Minibinder design against UBX domain-containing protein 7

Our target, a sequence from UBX domain-containing protein 7, is: GSSGSSGIDKKLTTLADLFRPPIDLMHKGSFETAKECGQMQNKWLMINIQNVQDFACQCLNRDVWSNEAVKNIIREHFIFWQVYHDSEEGQRYIQFYKLGDFPYVSILDPRTGQKLVEWHQLDVSSFLDQVTGFLGEHGQLDGLSSSSGPSSG

Our starting design, a helical minibinder of 69 residues, is: NKVKKMEKELLKLIKILRKKARKVKDKDISEQAFRALDSFESAVEEGKNTEKVLEIIMDFLEFIEEELQ

A model of the two together, with the target as the first chain:
């Protein structure tokens, strides 16, 4: 007979949820539409390429992307695009940008596709520190609108 | 050789968990569990993070032992 707890199914559900990609952060669309959204919203593009076989990538899902402070800074300043390395779009990205190591997180200028940073080792503390540093150095995506805006009154 | 024997046992346990994950009705849960287990298998095969994978798998042993007897 069944018990009051369906142990293995609950454990497997917990496992799935613990390592789940950050669906609530992810841009729903292609690399091209992510770039378009970044340009329209004046947000940088944050790229995460997941190797389905890489344990450290799974640990990023569990430990970094799940963190609310991390999610908040990503939502405010970036279009977050995450795909699996073995998907068609993942393979195109890897070939074009010559990705060589996992985990892989990068920040791109959505207007040019230029890669501005590339990170392979992150925890919450280092993510927040490095992203804050990036934003301090580079500002908003389009500084042109704010520096030229006063003339329009 | 002795490290390889430990890795082989862990791979067997991961294989059992994959079979159980296949029986999960919710396809999203099943698929996400498969991806996690695939990463555990790869870590063990490469000899990287095997202790962390073991810790995760240990949480499942009580459920595996009961059903495998």
């Amino acid at each position: 007979g069944s018990s009051g707890s369906s142990g293995i199914d609950k454990k497997l559900t917990t496992l799935a949820d613990l390592f789940r990609p950050p669906i609530d952060l992810m841009h729903k669309g292609s690399f091209e539409t992510a770039k378009e959204c970044g340009q329209m919203q004046n947000k940088w593009l944050m790229i995460n390429i997941q190797n389905v076989q890489d344990f450290a990538c799974q640990c990023l899902n569990r430990d970094v992307w799940s963190n609310e402070a991390v999610k908040n800074i990503i939502r405010e300043h970036f279009i977050f695009w995450q795909v699996y390395h073995d998907s068609e779009e993942g393979q195109r990205y890897i070939q074009f940008y010559k990705l060589g190591d996992f985990p892989y997180v990068s920040i791109l200028d959505p207007r040019t596709g230029q890669k501005l940073v590339e990170w392979h080792q992150l925890d919450v503390s280092s993510f927040l520190d490095q992203v804050t540093g990036f934003l301090g150095e580079h500002g908003q995506l389009d500084g042109l609108s704010s520096s030229s805006g006063p003339s329009s009154g | 050789n002795k490290v390889k024997k430990m890795e082989k046992e862990l791979l067997k346990l991961i294989k059992i968990l994959r079979k159980k994950a296949r029986k999960v009705k919710d396809k999203d849960i099943s698929e996400q569990a498969f991806r996690a287990l695939d990463s555990f298998e790869s870590a063990v095969e490469e000899g990287k993070n095997t202790e962390k994978v073991l810790e995760i798998i240990m949480d499942f042993l009580e459920f595996i032992e009961e059903e495998l007897q």

The site on the target combines nonpolar helical residues, Leu15, Ala16, Leu18 and Phe55, with Phe19 from a loop. Around them lie Thr13, Thr14, Val52, Gln53 and Asp54 in loops, and Lys11, Gln58, Cys59, Arg62 and Asp63 in helices. The binder faces this surface mainly with its second and third helices.

Every structure here is a model, and every gain, loss or tie is calculated rather than measured. We compare each mutant with the reference, the best design up to that point. Substituted positions always belong to the binder, and the residues they contact belong to the target.

1. We begin with Phe60Met and Glu66Leu, both in helix 3, and the mutant underperforms badly in silico. In the starting design, Phe60 lies against the target's Ile8, Lys11, Leu12 and Leu15, while Glu66 has no lasting partner. The mutant cannot be placed reliably on the target. Losing the broad aromatic ring may matter, but we cannot separate the two substitutions.

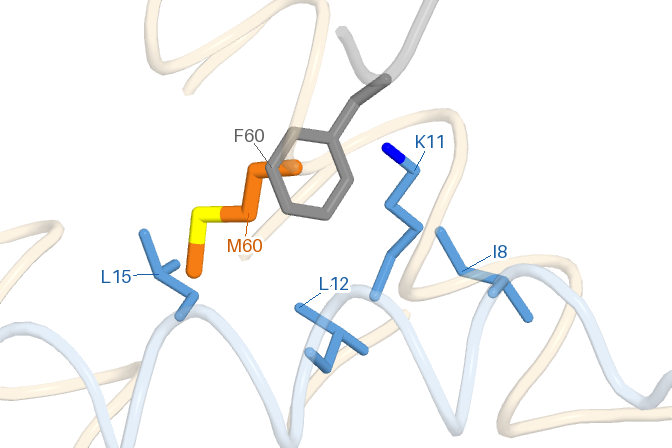
Phe60Met is overlaid on the reference pose near Ile8, Lys11, Leu12 and Leu15, with the old side chain gray, the new one orange and target residues blue. Only one of the repeated predictions is pictured each time, with dashes for its possible hydrogen bonds; the description keeps to bonds found in a majority of the models.

2. With Gln32Met and Leu61Lys, we get what is expected to be a much weaker binder. Gln32, in helix 2, touches the target's Ala16, and Leu61, in helix 3, makes no regular contact. No trustworthy complex emerges, and those sparse contacts do not tell us why.

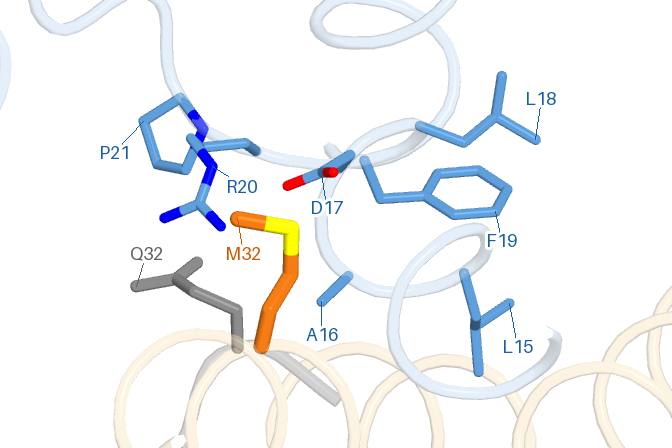
Gln32Met is overlaid on the reference pose beside target residues Leu15 through Pro21.

3. Arg35Asn with Ile56Val outperforms the starting design in silico. In helix 2, Arg35 had a backbone hydrogen bond to the target's Gln58 and leaned on Tyr84; Asn35 instead meets Val52 and hydrogen-bonds to Gln53. In helix 3, Ile56 touched only Phe55, whereas Val56 also reaches Phe19 and Arg62.

The whole binder shifts. Its Ile29 trades Thr13 for Leu15, and its Lys52 comes up against Cys59 and near the like-charged Arg62. Its Lys20 leaves Ile8, and its Asp28 gives up a salt bridge to Arg20. Shorter side chains may permit a better seating, though neither substitution earns the credit alone. This mutant becomes the reference.

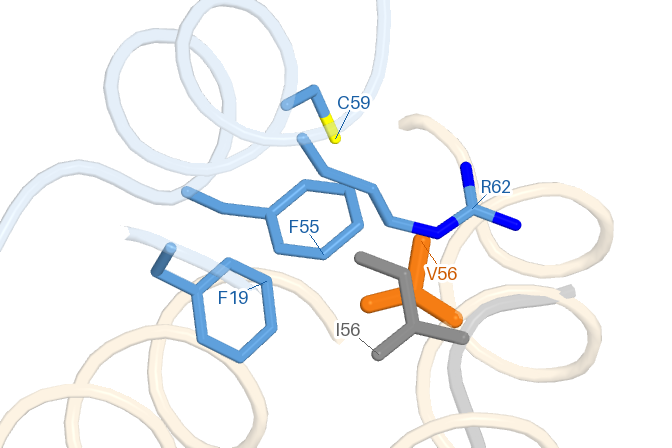
Ile56Val is shown with Phe19, Phe55, Cys59 and Arg62, the old binder overlaid on the new pose.

4. Next is Phe63Leu alone, in helix 3, and it is expected to give a stronger binder. In the shifted pose, Phe63 rests on the target's Thr13, Leu15 and Leu18. Leucine keeps these partners and adds Thr14, suggesting that a branched aliphatic group fits here better than a flat ring. We carry it forward.

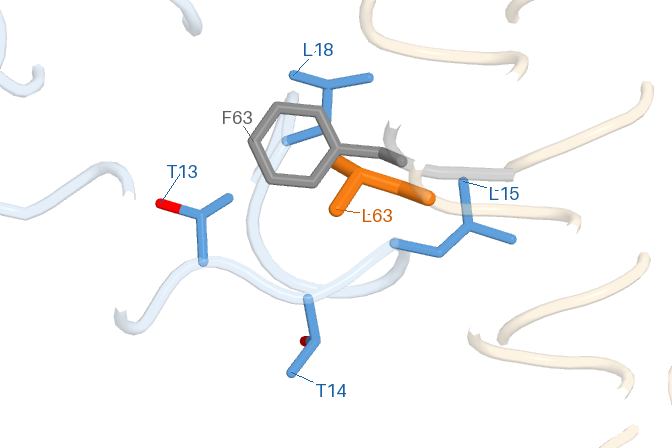
Phe63Leu is shown against Thr13, Thr14, Leu15 and Leu18.

5. Asn35Val together with Ser39Tyr underperforms by a wide margin in silico. In helix 2 of the reference, Asn35 touches the target's Val52, and Ser39 sits close to Gln53, Asp54 and Phe55. The mutant finds no dependable position. Perhaps tyrosine is too large for the serine's space, although the valine could also contribute.

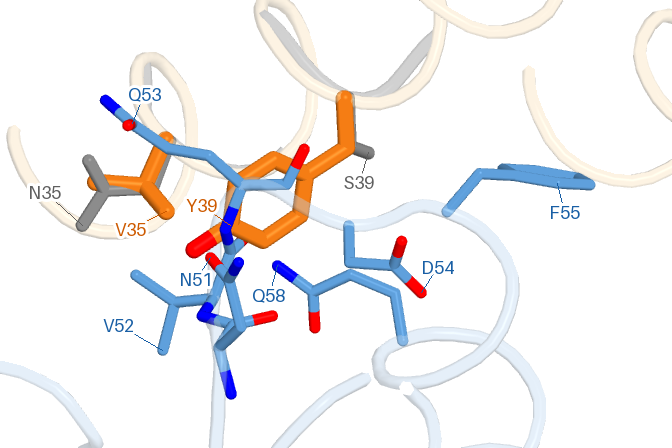
Ser39Tyr and Asn35Val are overlaid on the reference pose near Val52, Gln53, Asp54, Phe55 and Gln58.

6. Now we pair Gln32Met with Lys48Gln, and the result outperforms the reference in silico. Gln32 only grazed the target's Ala16, while Met32 settles against Leu15 and Phe19, a natural setting for a flexible nonpolar chain. Position 48, in a loop, stays clear of the target either way. Methionine is thus the likelier cause, although it is not isolated, and mutant 2 carried it with another partner on the original design. Both substitutions join the reference.

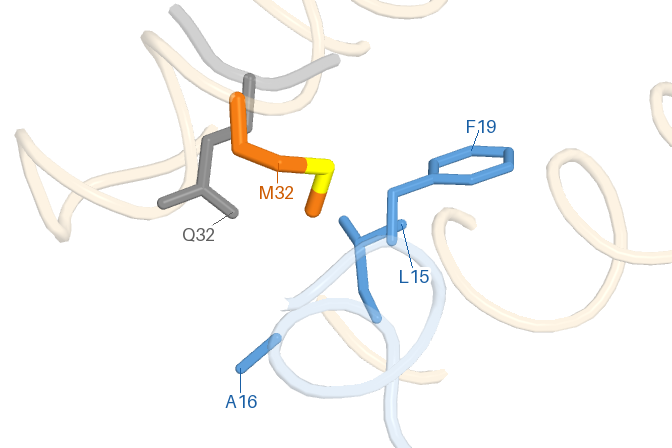
Gln32Met is shown beside Leu15, Ala16 and Phe19.

7. Applied to this reference, Phe60Met and Glu66Leu are expected to make a weaker binder. Met60 keeps the phenylalanine's contacts with the target's Leu15 and Leu18. Glu66 brushed Lys11 and Thr13, but Leu66 engages nothing consistently, and the binder's Ser39 slips away from Asp54 and Phe55. The pair may loosen the fit beyond its own positions.

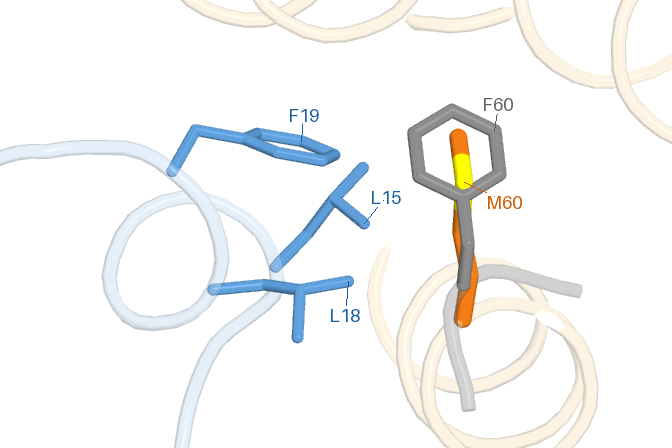
Phe60Met is shown with Leu15, Leu18 and Phe19.

8. Combining Lys15Ala with Phe60Met yields a mutant that underperforms severely in silico. The binder's position 15, in helix 1, has no steady contact before or after. Met60 touches the target's Phe19 as well as Leu15 and Leu18, while the binder's Met32 loses Leu15. These modest changes hardly explain so large a drop, but every mutant with Met60 has fallen behind.

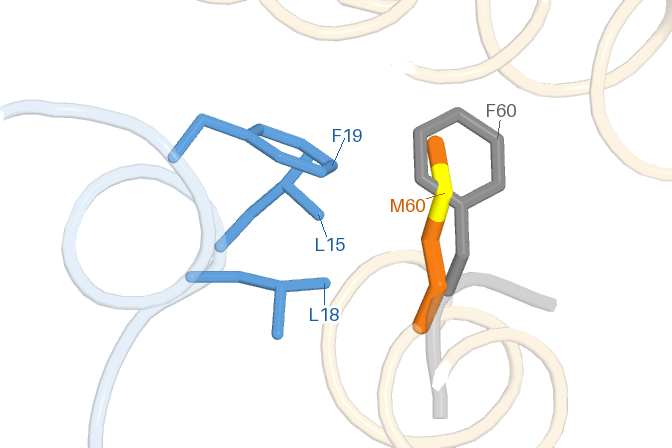
Phe60Met is again drawn among Leu15, Leu18 and Phe19.

9. Phe40Tyr, by itself, is expected to be a far weaker binder. Phe40, in helix 2, lies against the target's Phe19 and Phe55. With just an added hydroxyl, the model no longer settles on a complex. We can infer that this aromatic cluster has little tolerance for a polar group or extra length.

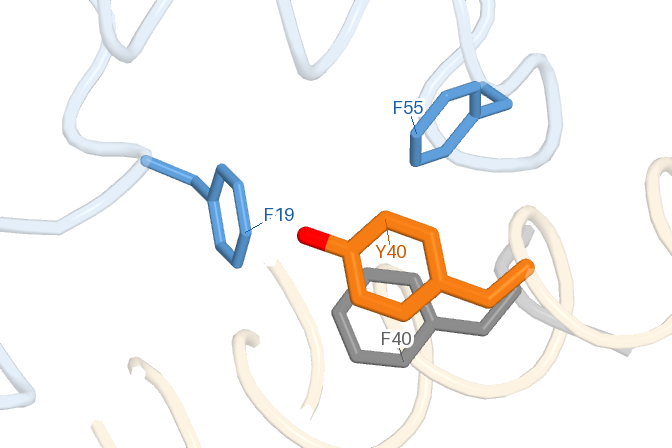
Phe40Tyr is overlaid on the reference pose with Phe19 and Phe55.

10. When Phe40Tyr comes with Glu67Asp, the mutant also underperforms heavily in silico. Glu67, near the end of helix 3, touches the target's Leu15, and Phe40 has its aromatic partners. The mutant's placement is uncertain. Since tyrosine alone does as much, we learn little about the aspartate.

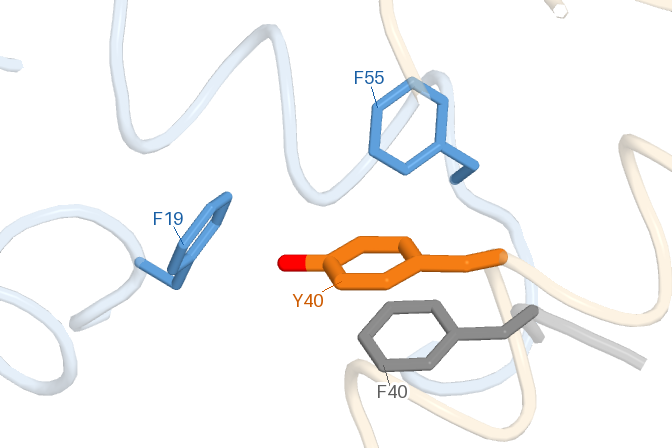
Phe40Tyr is shown next to Phe19 and Phe55.

11. For Ser42Asn plus Leu63Asp, the expectation is a much weaker binder. Ser42, in helix 2, has no regular partner, whereas Leu63 covers the target's Thr13, Thr14, Leu15 and Leu18. No reliable arrangement is found. The likelier culprit is the aspartate, since burying a charge against leucines is costly.

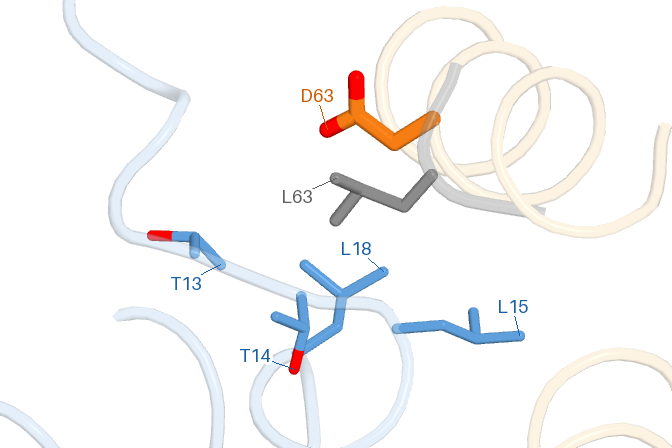
Leu63Asp is overlaid on the reference pose against Thr13, Thr14, Leu15 and Leu18.

12. Met32Asn with Glu67Gln underperforms in silico. Gln67 retains the glutamate's contact with the target's Leu15, but the short, polar Asn32 loses the methionine's hold on Leu15 and Phe19. The binder's Ser39 also leaves Asp54. This is consistent with position 32 contributing nonpolar packing.

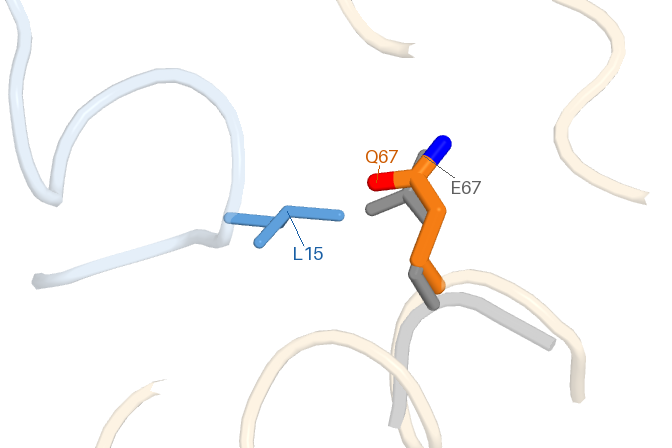
Glu67Gln is shown beside Leu15.

13. We try Met32Leu and Asn49Trp, and this is expected to be a far weaker binder. Met32 reaches the target's Leu15 and Phe19, while Asn49, in a loop, no longer has a steady partner. The mutant's docking is unresolved. Leucine's branching could fit poorly, or tryptophan could disturb the loop; we cannot tell which.

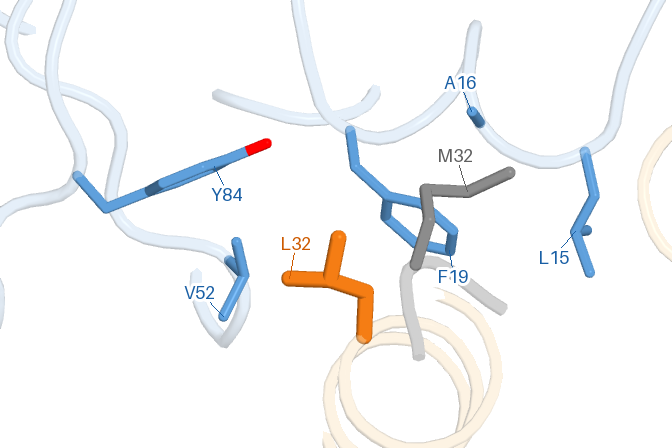
Met32Leu is shown with Leu15, Ala16, Phe19, Val52 and Tyr84.

14. Phe40Lys and Glu55Asp together underperform sharply in silico. The first puts a charge where a ring met the target's Phe19 and Phe55. The second shortens the helix 3 side chain that forms a salt bridge with Arg62. Either could do harm, and there is no credible complex to inspect.

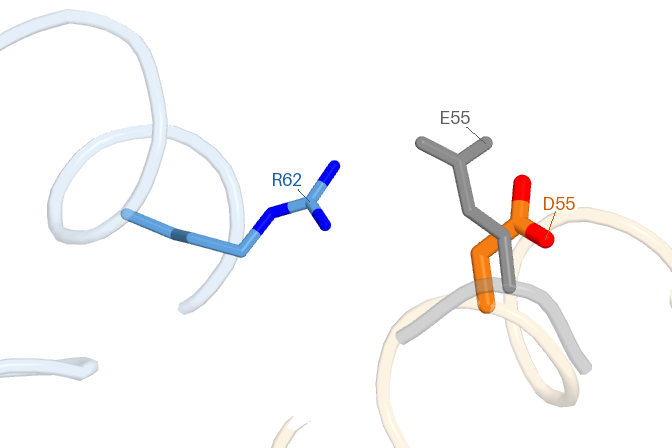
Glu55Asp is overlaid on the reference pose beside Arg62.

15. Phe40Lys on its own is likewise expected to be a much weaker binder. It too has no well-defined position, so the lysine suffices to account for the previous result. As with tyrosine, the target's Phe19 and Phe55 appear to disfavor a polar tip here.

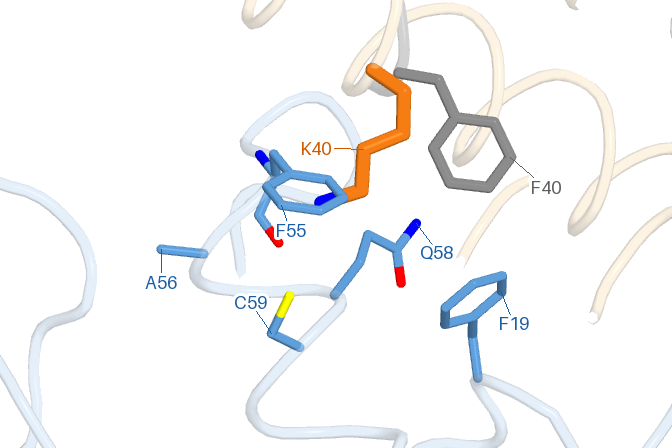
Phe40Lys is overlaid on the reference pose near Phe19, Phe55, Ala56, Gln58 and Cys59.

16. With Ala36Val and Leu63Tyr, the design underperforms in silico. Val36, in helix 2, keeps the alanine's contact with the target's Phe19 and adds Gln58. Tyr63 keeps the leucine's partners and hydrogen-bonds to Thr13. Elsewhere, the binder's Met32 gains Ala16, its Phe60 trades Leu18 for Phe19, and its Phe40 loses Phe19. The added bulk seems to disturb the central packing, and a new hydrogen bond does not make up for it.

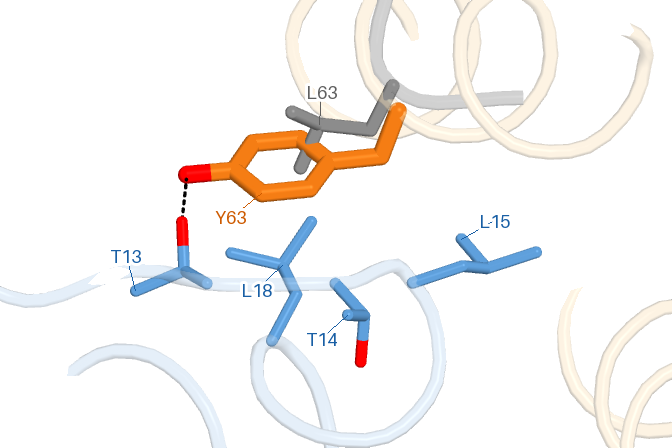
Leu63Tyr is shown against Thr13, Thr14, Leu15 and Leu18.

17. Ser39Gln and Val53Leu give what is expected to be a far weaker binder. Ser39 nestles against the target's Gln53, Asp54 and Phe55, and Val53, in helix 3, also touches Phe55. Both side chains grow, and the mutant cannot be positioned with any certainty. Crowding around Phe55 is a plausible cause, as in mutant 5.

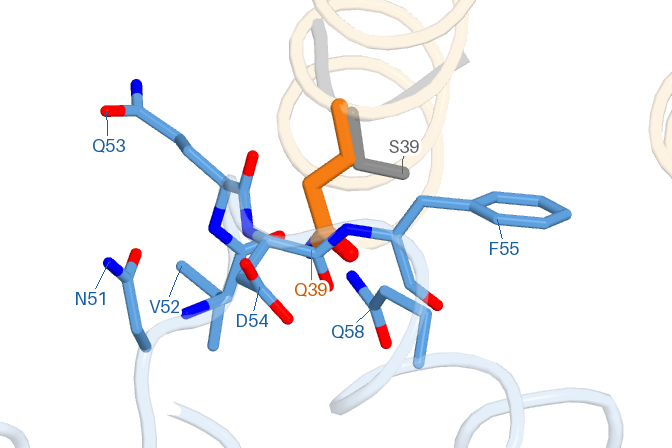
Ser39Gln is overlaid on the reference pose near Val52, Gln53, Asp54, Phe55 and Gln58.

18. Leu61Lys alone performs about level with the reference in silico. Neither side chain engages the target, and the binder's Met32 simply exchanges Leu15 for Ala16. A position away from the interface can apparently accept this charge, at least in this background. The reference stays unchanged.

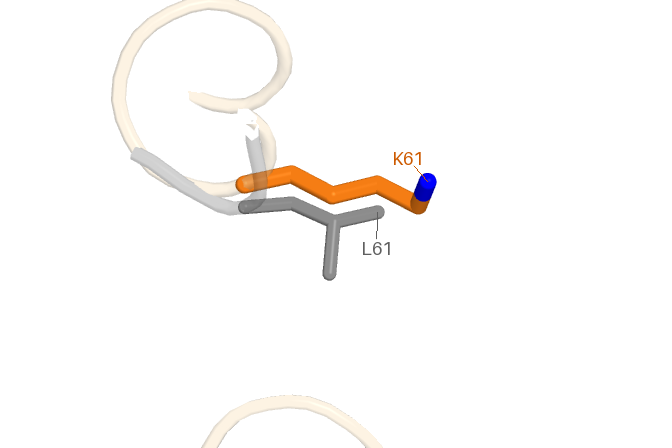
Leu61Lys is shown with no target residue close enough to draw.

19. Phe60Gly with Glu67Leu underperforms greatly in silico. Phe60 covers the target's Leu15 and Leu18, and Glu67 touches Leu15. The mutant has no convincing placement. Glycine removes the ring and tends to destabilize helices, making it the likelier cause, though the leucine is not tested separately.

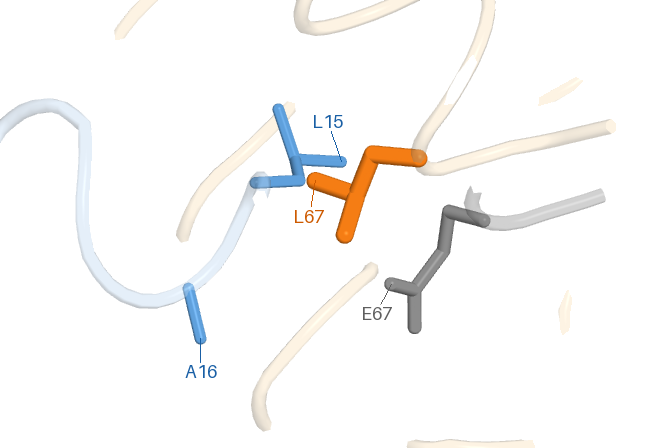
Glu67Leu is overlaid on the reference pose beside Leu15 and Ala16.

The best design is therefore mutant 6, carrying Gln32Met, Arg35Asn, Lys48Gln, Ile56Val and Phe63Leu. It has a confidently modelled interface and is expected to be a far stronger binder than the start.

Its sequence is: NKVKKMEKELLKLIKILRKKARKVKDKDISEMAFNALDSFESAVEEGQNTEKVLEVIMDFLELIEEELQ

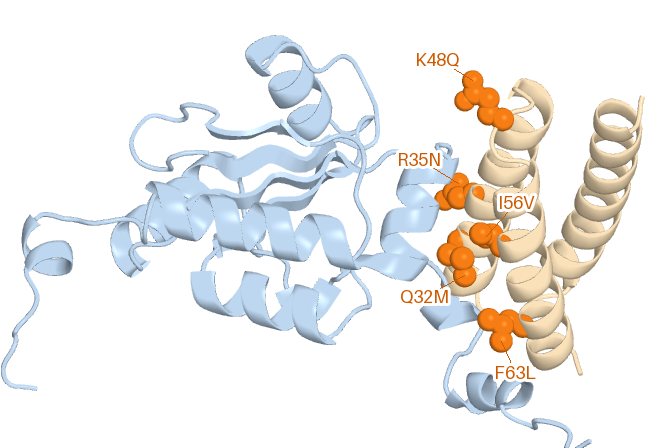
The final complex shows the target in pale blue and the binder in pale orange, with side chains that differ from the start as orange spheres.

So what does this target want? The predictions favor a closely fitted nonpolar face over its Leu15, Leu18, Phe19 and Phe55. On the binder, that means phenylalanine at 40 and leucine at 63, the two preferences supported by single substitutions. Paired substitutions also point to phenylalanine at 60, methionine at 32 and compact residues elsewhere: Asn35, Ala36, Ser39, Val53 and Val56.

Polar contacts line the rim of the final model. The binder's Asp38 hydrogen-bonds to the target's Gln53, its Glu55 and Asp59 form salt bridges with Arg62, and its Lys52 pairs with Asp63, although none is tested alone. The predictions argue against a hydroxyl or charge at position 40 and, less directly, against charge at 63, smaller residues at 60, and extra bulk where the binder meets the target's Phe19 and Phe55.